The surface to be bound here mixes exposed aromatic and aliphatic side chains with acidic groups and glycine-rich loops, where backbone is much of what a partner can reach. A binder has to cover the nonpolar parts while leaving the charges and backbone groups either paired or in water. The target is a bacterial transcriptional regulator, possibly a single domain of it, and the binder is a nanobody of 121 residues.

Target sequence: MPMIATFYGIVIYMYWGDHPPPHLHAIYGGEEAILSIETGEIIAGALSRRTHRLVREWIILRQAELLDNWRKAENFVPLERVPGPDDADPDQNS

Starting nanobody: QVQLQESGGGLVQPGGSLRLSCAASGRIRSIHHASWFRQAPGKEREFVAVAIKLGGRTFYADSVQGRFTVSRDDAKNTVYLQMNSLKPEDTAVYYCAIGAYLDDGENQEYWGQGTQVTVSS

In silico complex, binder last:
């Protein structure tokens, strides 16, 4: 299934076979929007200002993981769950 | 609660056509996306097609592009997969999956039980 994250009642989907630019879908209640992974801005649909801010901040925080998932979606490979904004980073060795 | 009922599977000769249906019952306000997956014996479940509400977009796996068409009837909460030019490699159990916004305000995913499609001469 294309659900890759959930947080604060927001559900995040990414779909196989979609077209550039890299993007994802955010859903909160009855609201849905497509957002650019590069900028966090809404491409289509609508979210409340608060929900959009939460998703945009998360996109920037997890941008590398989201772009990696986009590459997987382009190649029809299973996607990985992406940590929410309060979860520990997967790679903390540095 | 939501239940999905798939139908339309069966046995068909190569080059033939089938139309799968997936009817969702329950207290659904809207369906964000409706997808078809398939699983052949000894293989992993793979993506086939998706119909997305926002923008009315559809996407397909490369292996079915141009032969399969996914559609949805939101008034009936029903999803369809028209399968044309069927090949033996299309033989699989086909699963319907939806992401739904429910009357209780939750967004949840649901899966059907699967329907068998067999393409054989």
């Amino acid at each position: 299934m294309p659900m890759i994250a959930t947080f604060y009642g927001i559900v995040i989907y990414m779909y196989w076979g979609d077209h550039p630019p890299p993007h994802l879908h955010a859903i909160y209640g009855g609201e849905e929007a497509i957002l650019s992974i590069e900028t966090g801005e809404i491409i289509a649909g609508a979210l409340s200002r608060r929900t959009h801010r939460l998703v945009r901040e998360w996109i920037i925080l997890r941008q590398a993981e989201l772009l990696d998932n986009w590459r997987k979606a382009e190649n029809f490979v299973p996607l990985e769950r992406v940590p929410g904004p309060d979860d520990a980073d997967p790679d903390q060795n540095s | 609660q939501v239940q999905l009922q798939e139908s339309g599977g069966g046995l068909v000769q190569p080059g033939g056509s089938l139309r799968l249906s997936c009817a969702a019952s329950g207290r659904i306000r809207s369906i964000h996306h409706a997808s078809w997956f398939r699983q052949a014996p000894g293989k992993e479940r793979e993506f086939v097609a998706v119909a997305i509400k926002l923008g009315g977009r559809t996407f397909y796996a490369d292996s079915v592009q141009g032969r399969f068409t996914v559609s949805r009837d939101d008034a009936k909460n029903t999803v369809y997969l028209q399968m044309n030019s069927l090949k033996p490699e299309d033989t699989a159990v086909y699963y319907c999956a939806i992401g739904a916004y429910l009357d209780d305000g939750e967004n949840q995913e649901y899966w059907g039980q699967g329907t068998q499609v067999t393409v054989s001469s």

All structures here are computed, and each outcome reflects a prediction about the interface, with no affinity measured. Residues are numbered sequentially along each chain, without an antibody numbering scheme.

In the starting model, the nanobody's CDR1 puts H32 against target I27 and H33 against target P2, Y13 and Y15. In CDR2, V50 and I52 meet target Y15, I52 also reaches H25, and L54 lies on target E32, A33, I34 and G45. Binder R57 forms a salt bridge with target D18, and F59 covers target G17 and D18. CDR3 places Y101 and N107 at the target's G29 loop and E109 at its N-terminus. The framework contributes F37 and F47 on target W16, F47 on F76, and W111 on M1. Each round mutates the baseline, the best design so far, and is compared with it.

Round 1 makes Y101→H and E109→G in CDR3, and predicted affinity is much lower. Binder Y101 had rested on target G29 and G30, and E109 on target M1 and M3. The variant has no reliable docked position, so its new contacts cannot be read. Glycine removes a side chain and loosens the backbone, which could be costly, but the two mutations cannot be separated. The baseline stays.

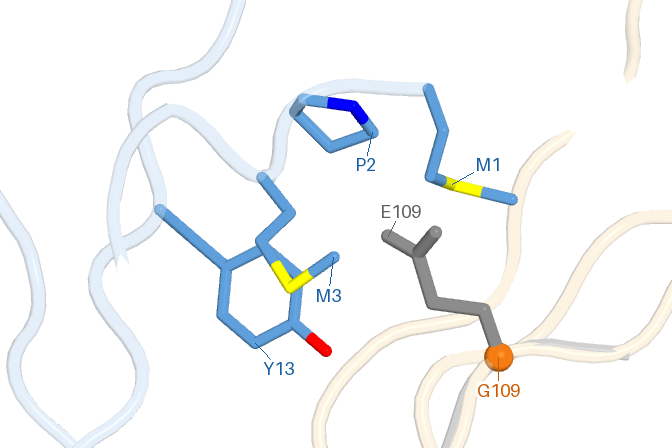
E109→G, with the variant laid onto the earlier pose near target M1, P2, M3 and Y13; the old side chain is gray, the new one orange and the target's residues blue. Dashes in these pictures mark polar contacts in a single prediction; the text counts only contacts that most of the models share.

Round 2 pairs F59→I in CDR2 with N107→L in CDR3, for a large predicted loss. Binder F59 had covered target G17 and D18, while N107 had hydrogen-bonded to the backbone of target G29. Leucine is close to asparagine in size but its side chain cannot make that bond, and isoleucine replaces a flat ring with a branched shape. Either may matter, and the model settles on no clear arrangement. Both are dropped.

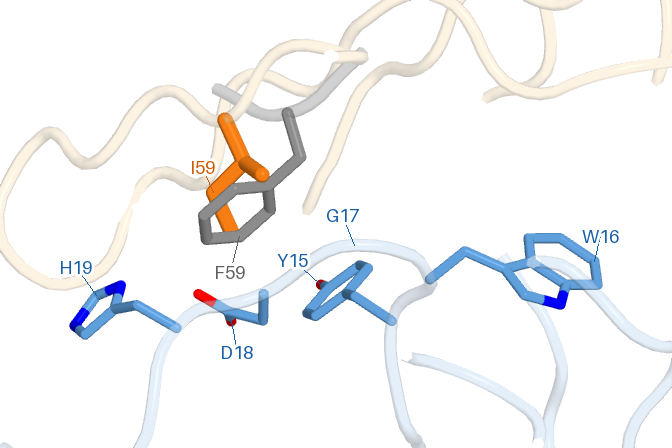
F59→I beside target Y15, W16, G17, D18 and H19.

In round 3, the CDR3 mutations G99→W and E109→L are strongly disfavored by the calculation. Binder G99 had only grazed target Y13, and tryptophan may need far more room than that spot offers. Leucine could in principle suit the target methionines that E109 touched, but it gives up all side-chain polarity. With no dependable complex to inspect, these remain guesses, and the baseline is unchanged.

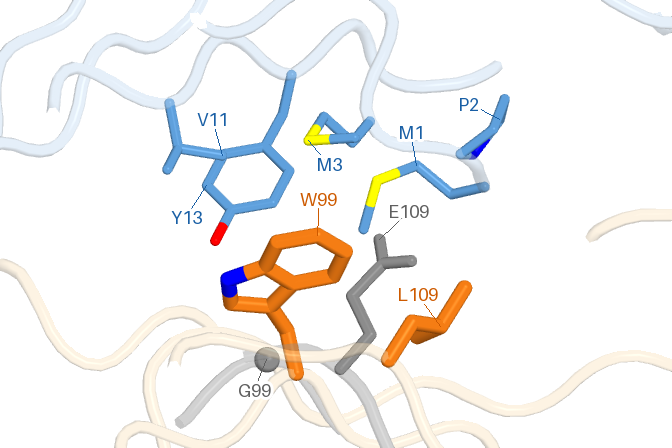
E109→L and G99→W near target M1, P2, M3, V11 and Y13.

With F59→D and Y101→S in round 4, predicted affinity decreases. Two binder rings are removed, one from target G17 and D18 and the other from target G29 and G30, and the variant's placement is uncertain. Aspartate at 59 would put a negative charge beside target D18, so repulsion is a plausible cause. The pair is not kept.

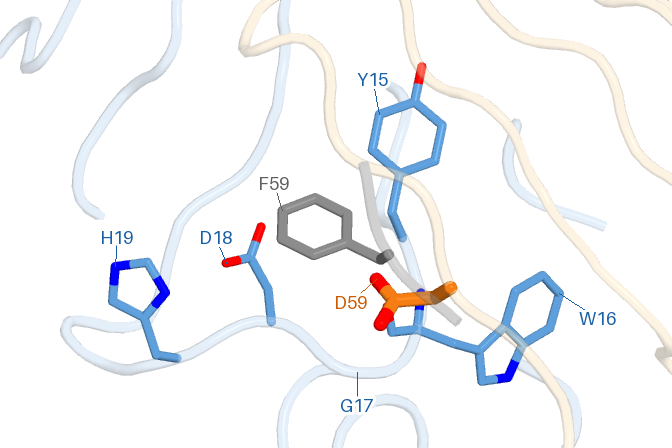
F59→D next to target W16, G17 and D18.

Round 5 tries H33→F in CDR1 and E109→Y in CDR3, and the predicted loss is large. Binder H33 had sat among target P2, Y13 and Y15, close to the N-terminal stretch that E109 touched. Phenylalanine keeps a ring but loses histidine's hydrogen-bonding nitrogens, and tyrosine adds bulk nearby. No convincing pose emerges. This is the third loss involving E109, always alongside another mutation, and the starting design remains the baseline.

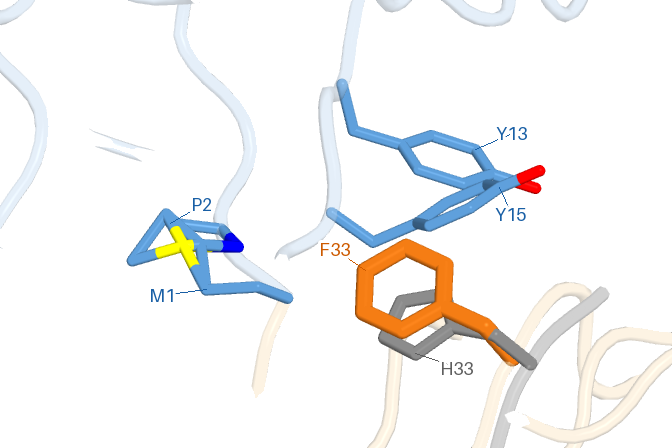
H33→F among target M1, P2, Y13 and Y15.

Round 6 combines F59→K with Y101→S, and predicted affinity is higher. Binder K59 still lies along target G17 and D18, as phenylalanine did, and adds a salt bridge to D18. S101 trades the tyrosine's packing for a hydrogen bond to the backbone of target G29, and binder H32 gains a hydrogen bond to target E32. This variant differs from round 4 only at position 59, so lysine is preferred to aspartate there, probably because of the neighboring acid. The serine's own contribution is unknown. Both mutations enter the baseline.

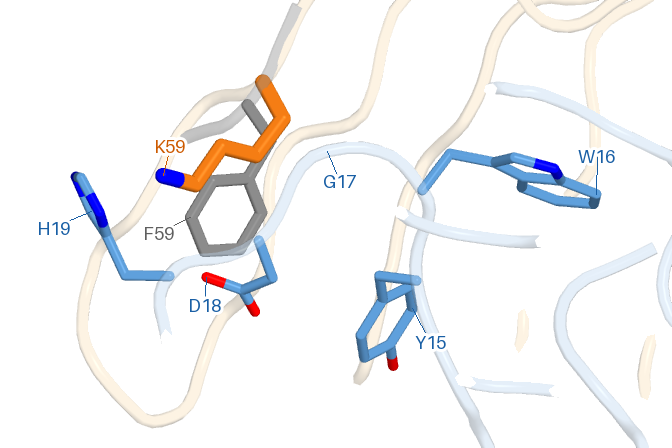
F59→K beside target W16, G17 and D18.

In round 7, I52→A in CDR2 and A100→S in CDR3 bring a steep drop in predicted affinity. Binder I52 had packed against target Y15, whereas A100 had only brushed target Y13. Trimming isoleucine to a methyl group could leave a gap beside the tyrosine, which makes it the likelier cause, though the variant gives no trustworthy structure to check. Neither is retained.

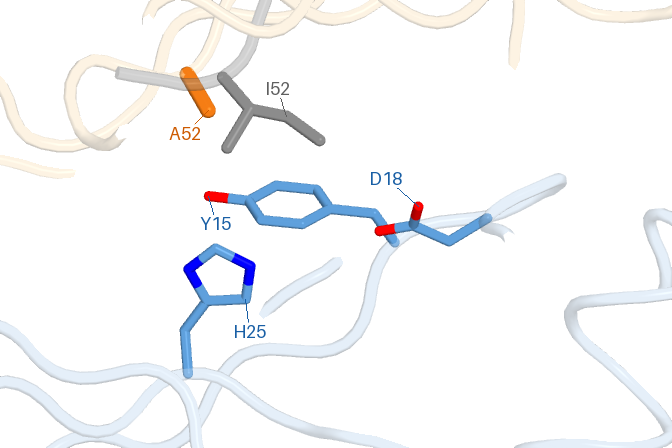
I52→A near target Y15, D18 and H25.

Round 8 makes R57→K and K59→L in CDR2 and yields a predicted gain. In the current baseline, binder R57 no longer holds a steady contact, and K59 supplies the salt bridge to target D18. After the mutations, K57 makes that bridge while L59 keeps the packing on target G17 and D18. Framework D62 also comes against target F76. Position 59 therefore need not be charged, and the pair may work by dividing charge pairing and nonpolar cover between neighbors. This becomes the baseline.

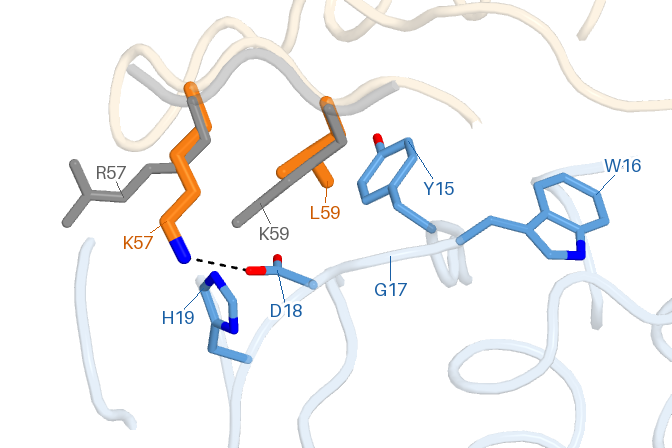
K59→L and R57→K around target G17, D18 and H19.

For G99→A and Q108→L in CDR3, in round 9, predicted affinity increases. The added methyl of binder A99 packs on target Y13, which glycine had barely reached. L108 stays marginal, skimming Y13 where glutamine had skimmed both M3 and Y13. Elsewhere, binder H32 gains packing on target G30 and E32, and H33 gains a hydrogen bond to Y15, while H33 leaves target P2, I52 leaves Y15 and N107 leaves V11. Filling a small space over Y13 is a reasonable explanation, although alanine is not tested alone. Both mutations carry forward.

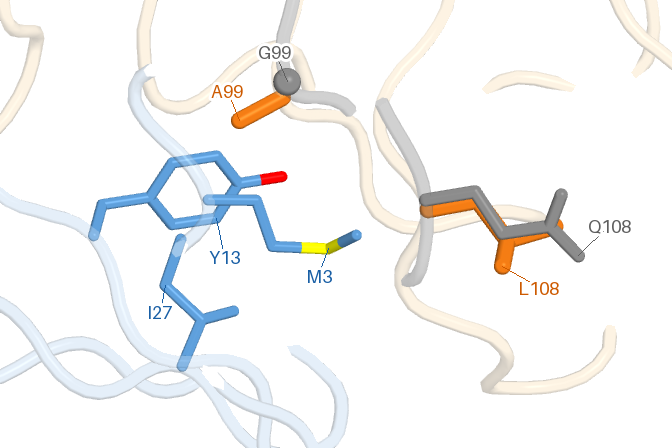
G99→A and Q108→L near target M3, Y13 and I27.

Round 10 introduces V50→L in CDR2 and N107→L, and predicted affinity falls sharply. Binder L50 meets target Y15 as valine did. L107 packs on target Y13 and I27, where asparagine had packed on I27 and Y28, and the whole nanobody shifts. Binder H32 loses target G30, and H33 loses both H25 and its hydrogen bond to E32. New hydrogen bonds from binder R29 to the target G29 backbone and from H32 to E32, with H33 now on M1, apparently do not compensate. Leucine at 107 has now appeared in two large losses, hinting that this spot suits a polar residue. The baseline holds.

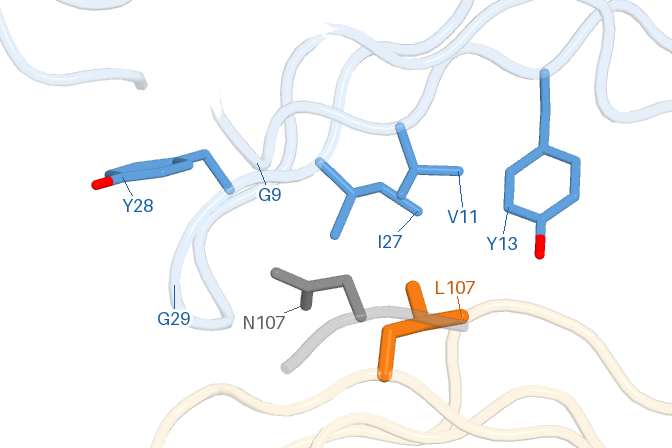
N107→L near target V11, Y13, I27, Y28 and G29.

Round 11 tests E106→R and N107→D in CDR3, with predicted affinity about unchanged. Neither side chain at binder 106 engages the target steadily. D107 keeps the packing on target I27 and Y28 and adds hydrogen bonds to the backbone of G29 and G30, while binder K57 gains packing on D18. The cost of taking a carboxylate out of water may offset the new bonds. The pair is tolerated but not adopted.

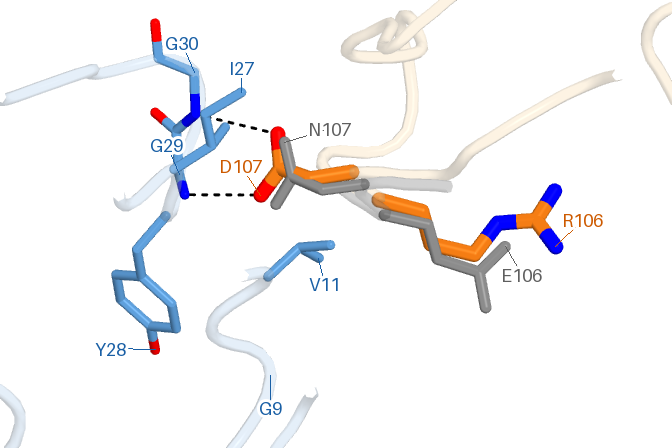
N107→D and E106→R near target I27, Y28, G29 and G30.

In round 12, L102→T and E106→R in CDR3 are essentially neutral in the calculation. Neither position has a stable target contact before or after, and the only difference is that binder W111 loses its packing on target P2. Side chains away from the interface seem to tolerate even a charge reversal. The baseline is retained.

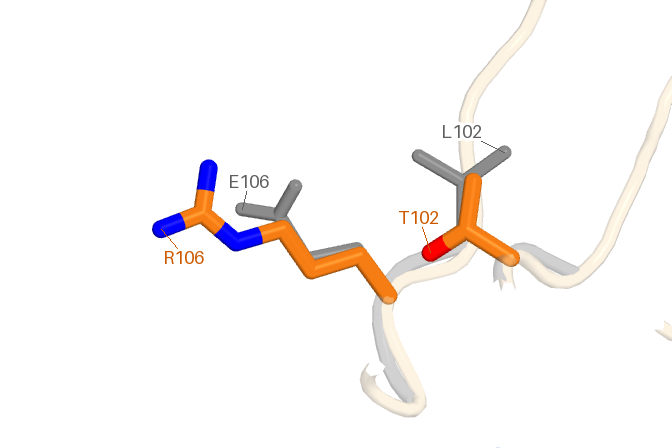
L102→T and E106→R, with no target residue close enough to be drawn.

Round 13 makes R29→K in CDR1 and L59→Y, and the result is a large predicted loss. Binder R29 had just reached target G29, and lysine makes no lasting contact. Y59 packs on target D18 as leucine did, but neighboring K57 loses its salt bridge to D18. Binder W111 also leaves target P2, while F37 picks up M1. The tyrosine may disturb the lysine's approach, leaving the acid covered but unpaired. Both mutations are discarded.

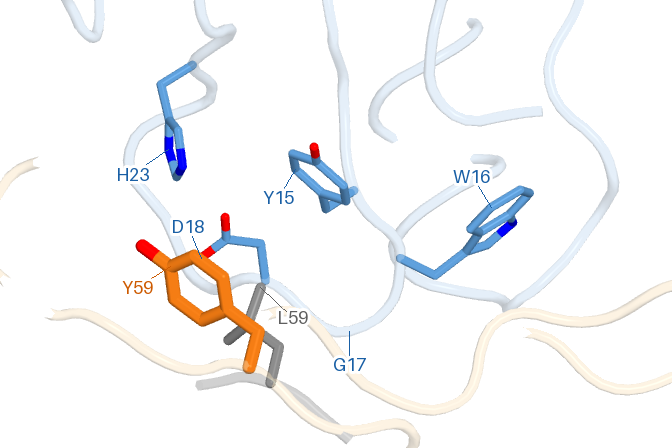
L59→Y near target Y15, W16, G17, D18 and H23.

With K57→H and L59→R in round 14, predicted affinity is far lower. Binder H57, shorter and mostly uncharged, loses the salt bridge to target D18. R59 takes it over, packs on G17 and D18, and hydrogen-bonds to the G17 backbone, so the local contacts do not explain the loss. The cause may lie in CDR1, where binder H32 loses target G30, and H33 loses H25 and its bond to E32, as in round 10. H32 does gain a bond to E32, and I52 returns to Y15, but the baseline stays.

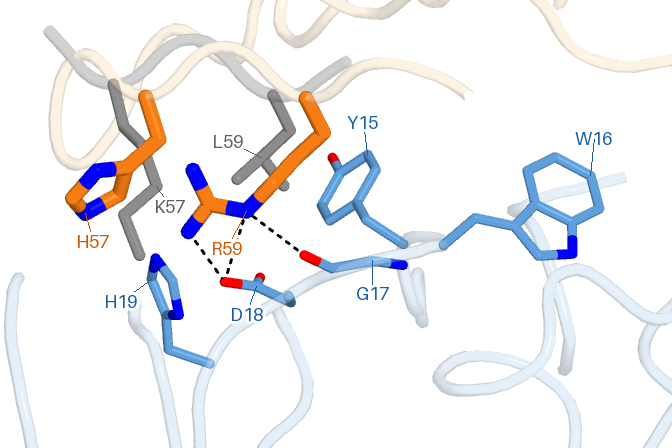
L59→R and K57→H around target G17, D18 and H19.

Round 15 applies A99→G and E109→P in CDR3, which the calculation heavily disfavors. In the baseline, binder A99 packs on target Y13, and E109 lies against P2, M3 and Y13 while hydrogen-bonding to the M3 backbone. The variant has no well-defined binding mode. Earlier baselines docked with glycine at 99, so suspicion falls more on proline, which constrains the backbone and cannot donate a hydrogen bond. Neither mutation is kept.

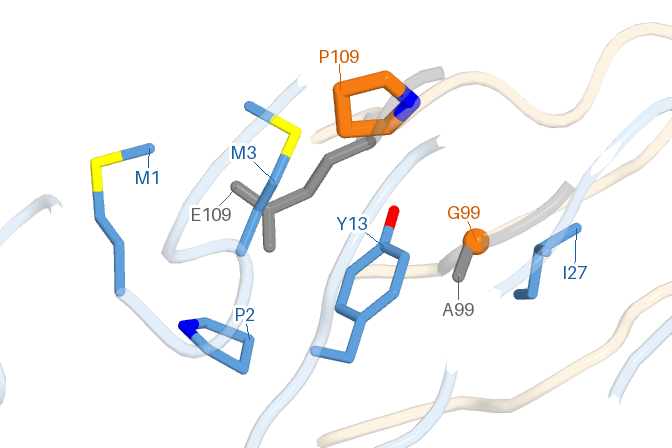
E109→P and A99→G, with the variant laid onto the earlier pose near target M1, P2, M3, Y13 and I27.

In round 16, L54→F in CDR2 and G105→E in CDR3 lower predicted affinity substantially. Binder L54 had fitted against target E32, A33, I34, A44 and G45, and phenylalanine keeps these except A33. G105 had a faint contact with target G29 that glutamate does not maintain. Binder H32 loses target G30 and E32, and H33 loses H25, although I52 gains Y15, N107 gains V11 and E109 gains M1. The ring may sit poorly in this patch, or glutamate may alter the CDR3 loop. The baseline is unchanged.

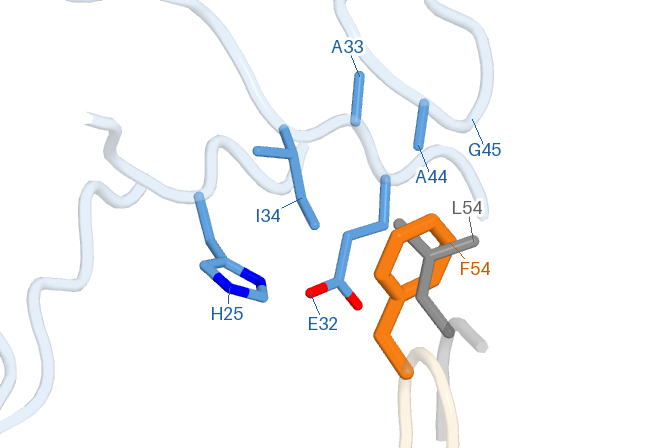
L54→F against target H25, E32, A33, I34, A44 and G45.

The best design is the one from round 9, carrying R57→K, F59→L, G99→A, Y101→S and Q108→L. Its predicted affinity is much higher than that of the start, and its interface is modelled with confidence.

Final nanobody: QVQLQESGGGLVQPGGSLRLSCAASGRIRSIHHASWFRQAPGKEREFVAVAIKLGGKTLYADSVQGRFTVSRDDAKNTVYLQMNSLKPEDTAVYYCAIAASLDDGENLEYWGQGTQVTVSS

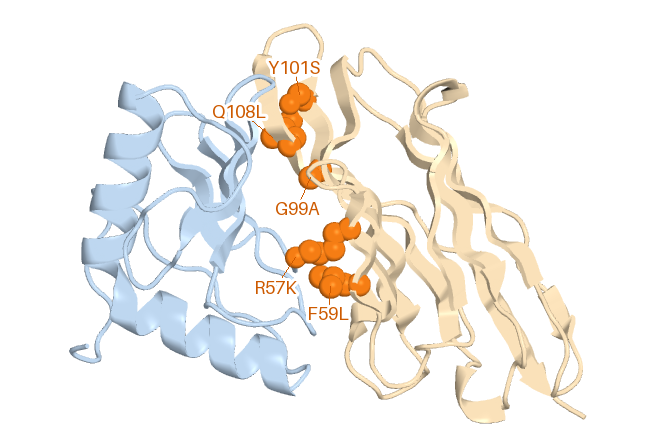
The whole final complex, with the target pale blue, the binder pale orange and the side chains that differ from the start as orange spheres.

Because the mutations come in pairs, what this target wants is mostly inferred. The predictions favor keeping binder H32 over target I27, G30 and E32, and H33 among Y13, Y15 and H25, with hydrogen bonds to Y15 and E32. Three large losses with readable structures share the loss of the H32 contact with G30 and the H33 contact with H25. Around this center, they favor modest nonpolar side chains: binder V50 on target Y15, I52 on H25, L54 on the patch around I34, and A99 on Y13. Target D18 is best served by lysine at binder 57 with leucine at 59. Near the target's G29 loop, small polar residues fit, with serine at binder 101 and asparagine or aspartate at 107. Binder E109 and W111 hold the target's N-terminus, while framework F37 and F47 cover W16, and A61 and D62 meet F76.

The predictions argue against an acid at binder 59, leucine at 107 and replacing E109, since every variant that changes it loses a clear pose. They also advise caution with bulkier residues at 50, 54 and 99, a smaller one at 52, and a nonpolar ring at 33. Positions 102 and 106 appear freer to vary. An added salt bridge or hydrogen bond does not by itself ensure a predicted gain, so each mutation is best judged together with what happens to the rest of the interface.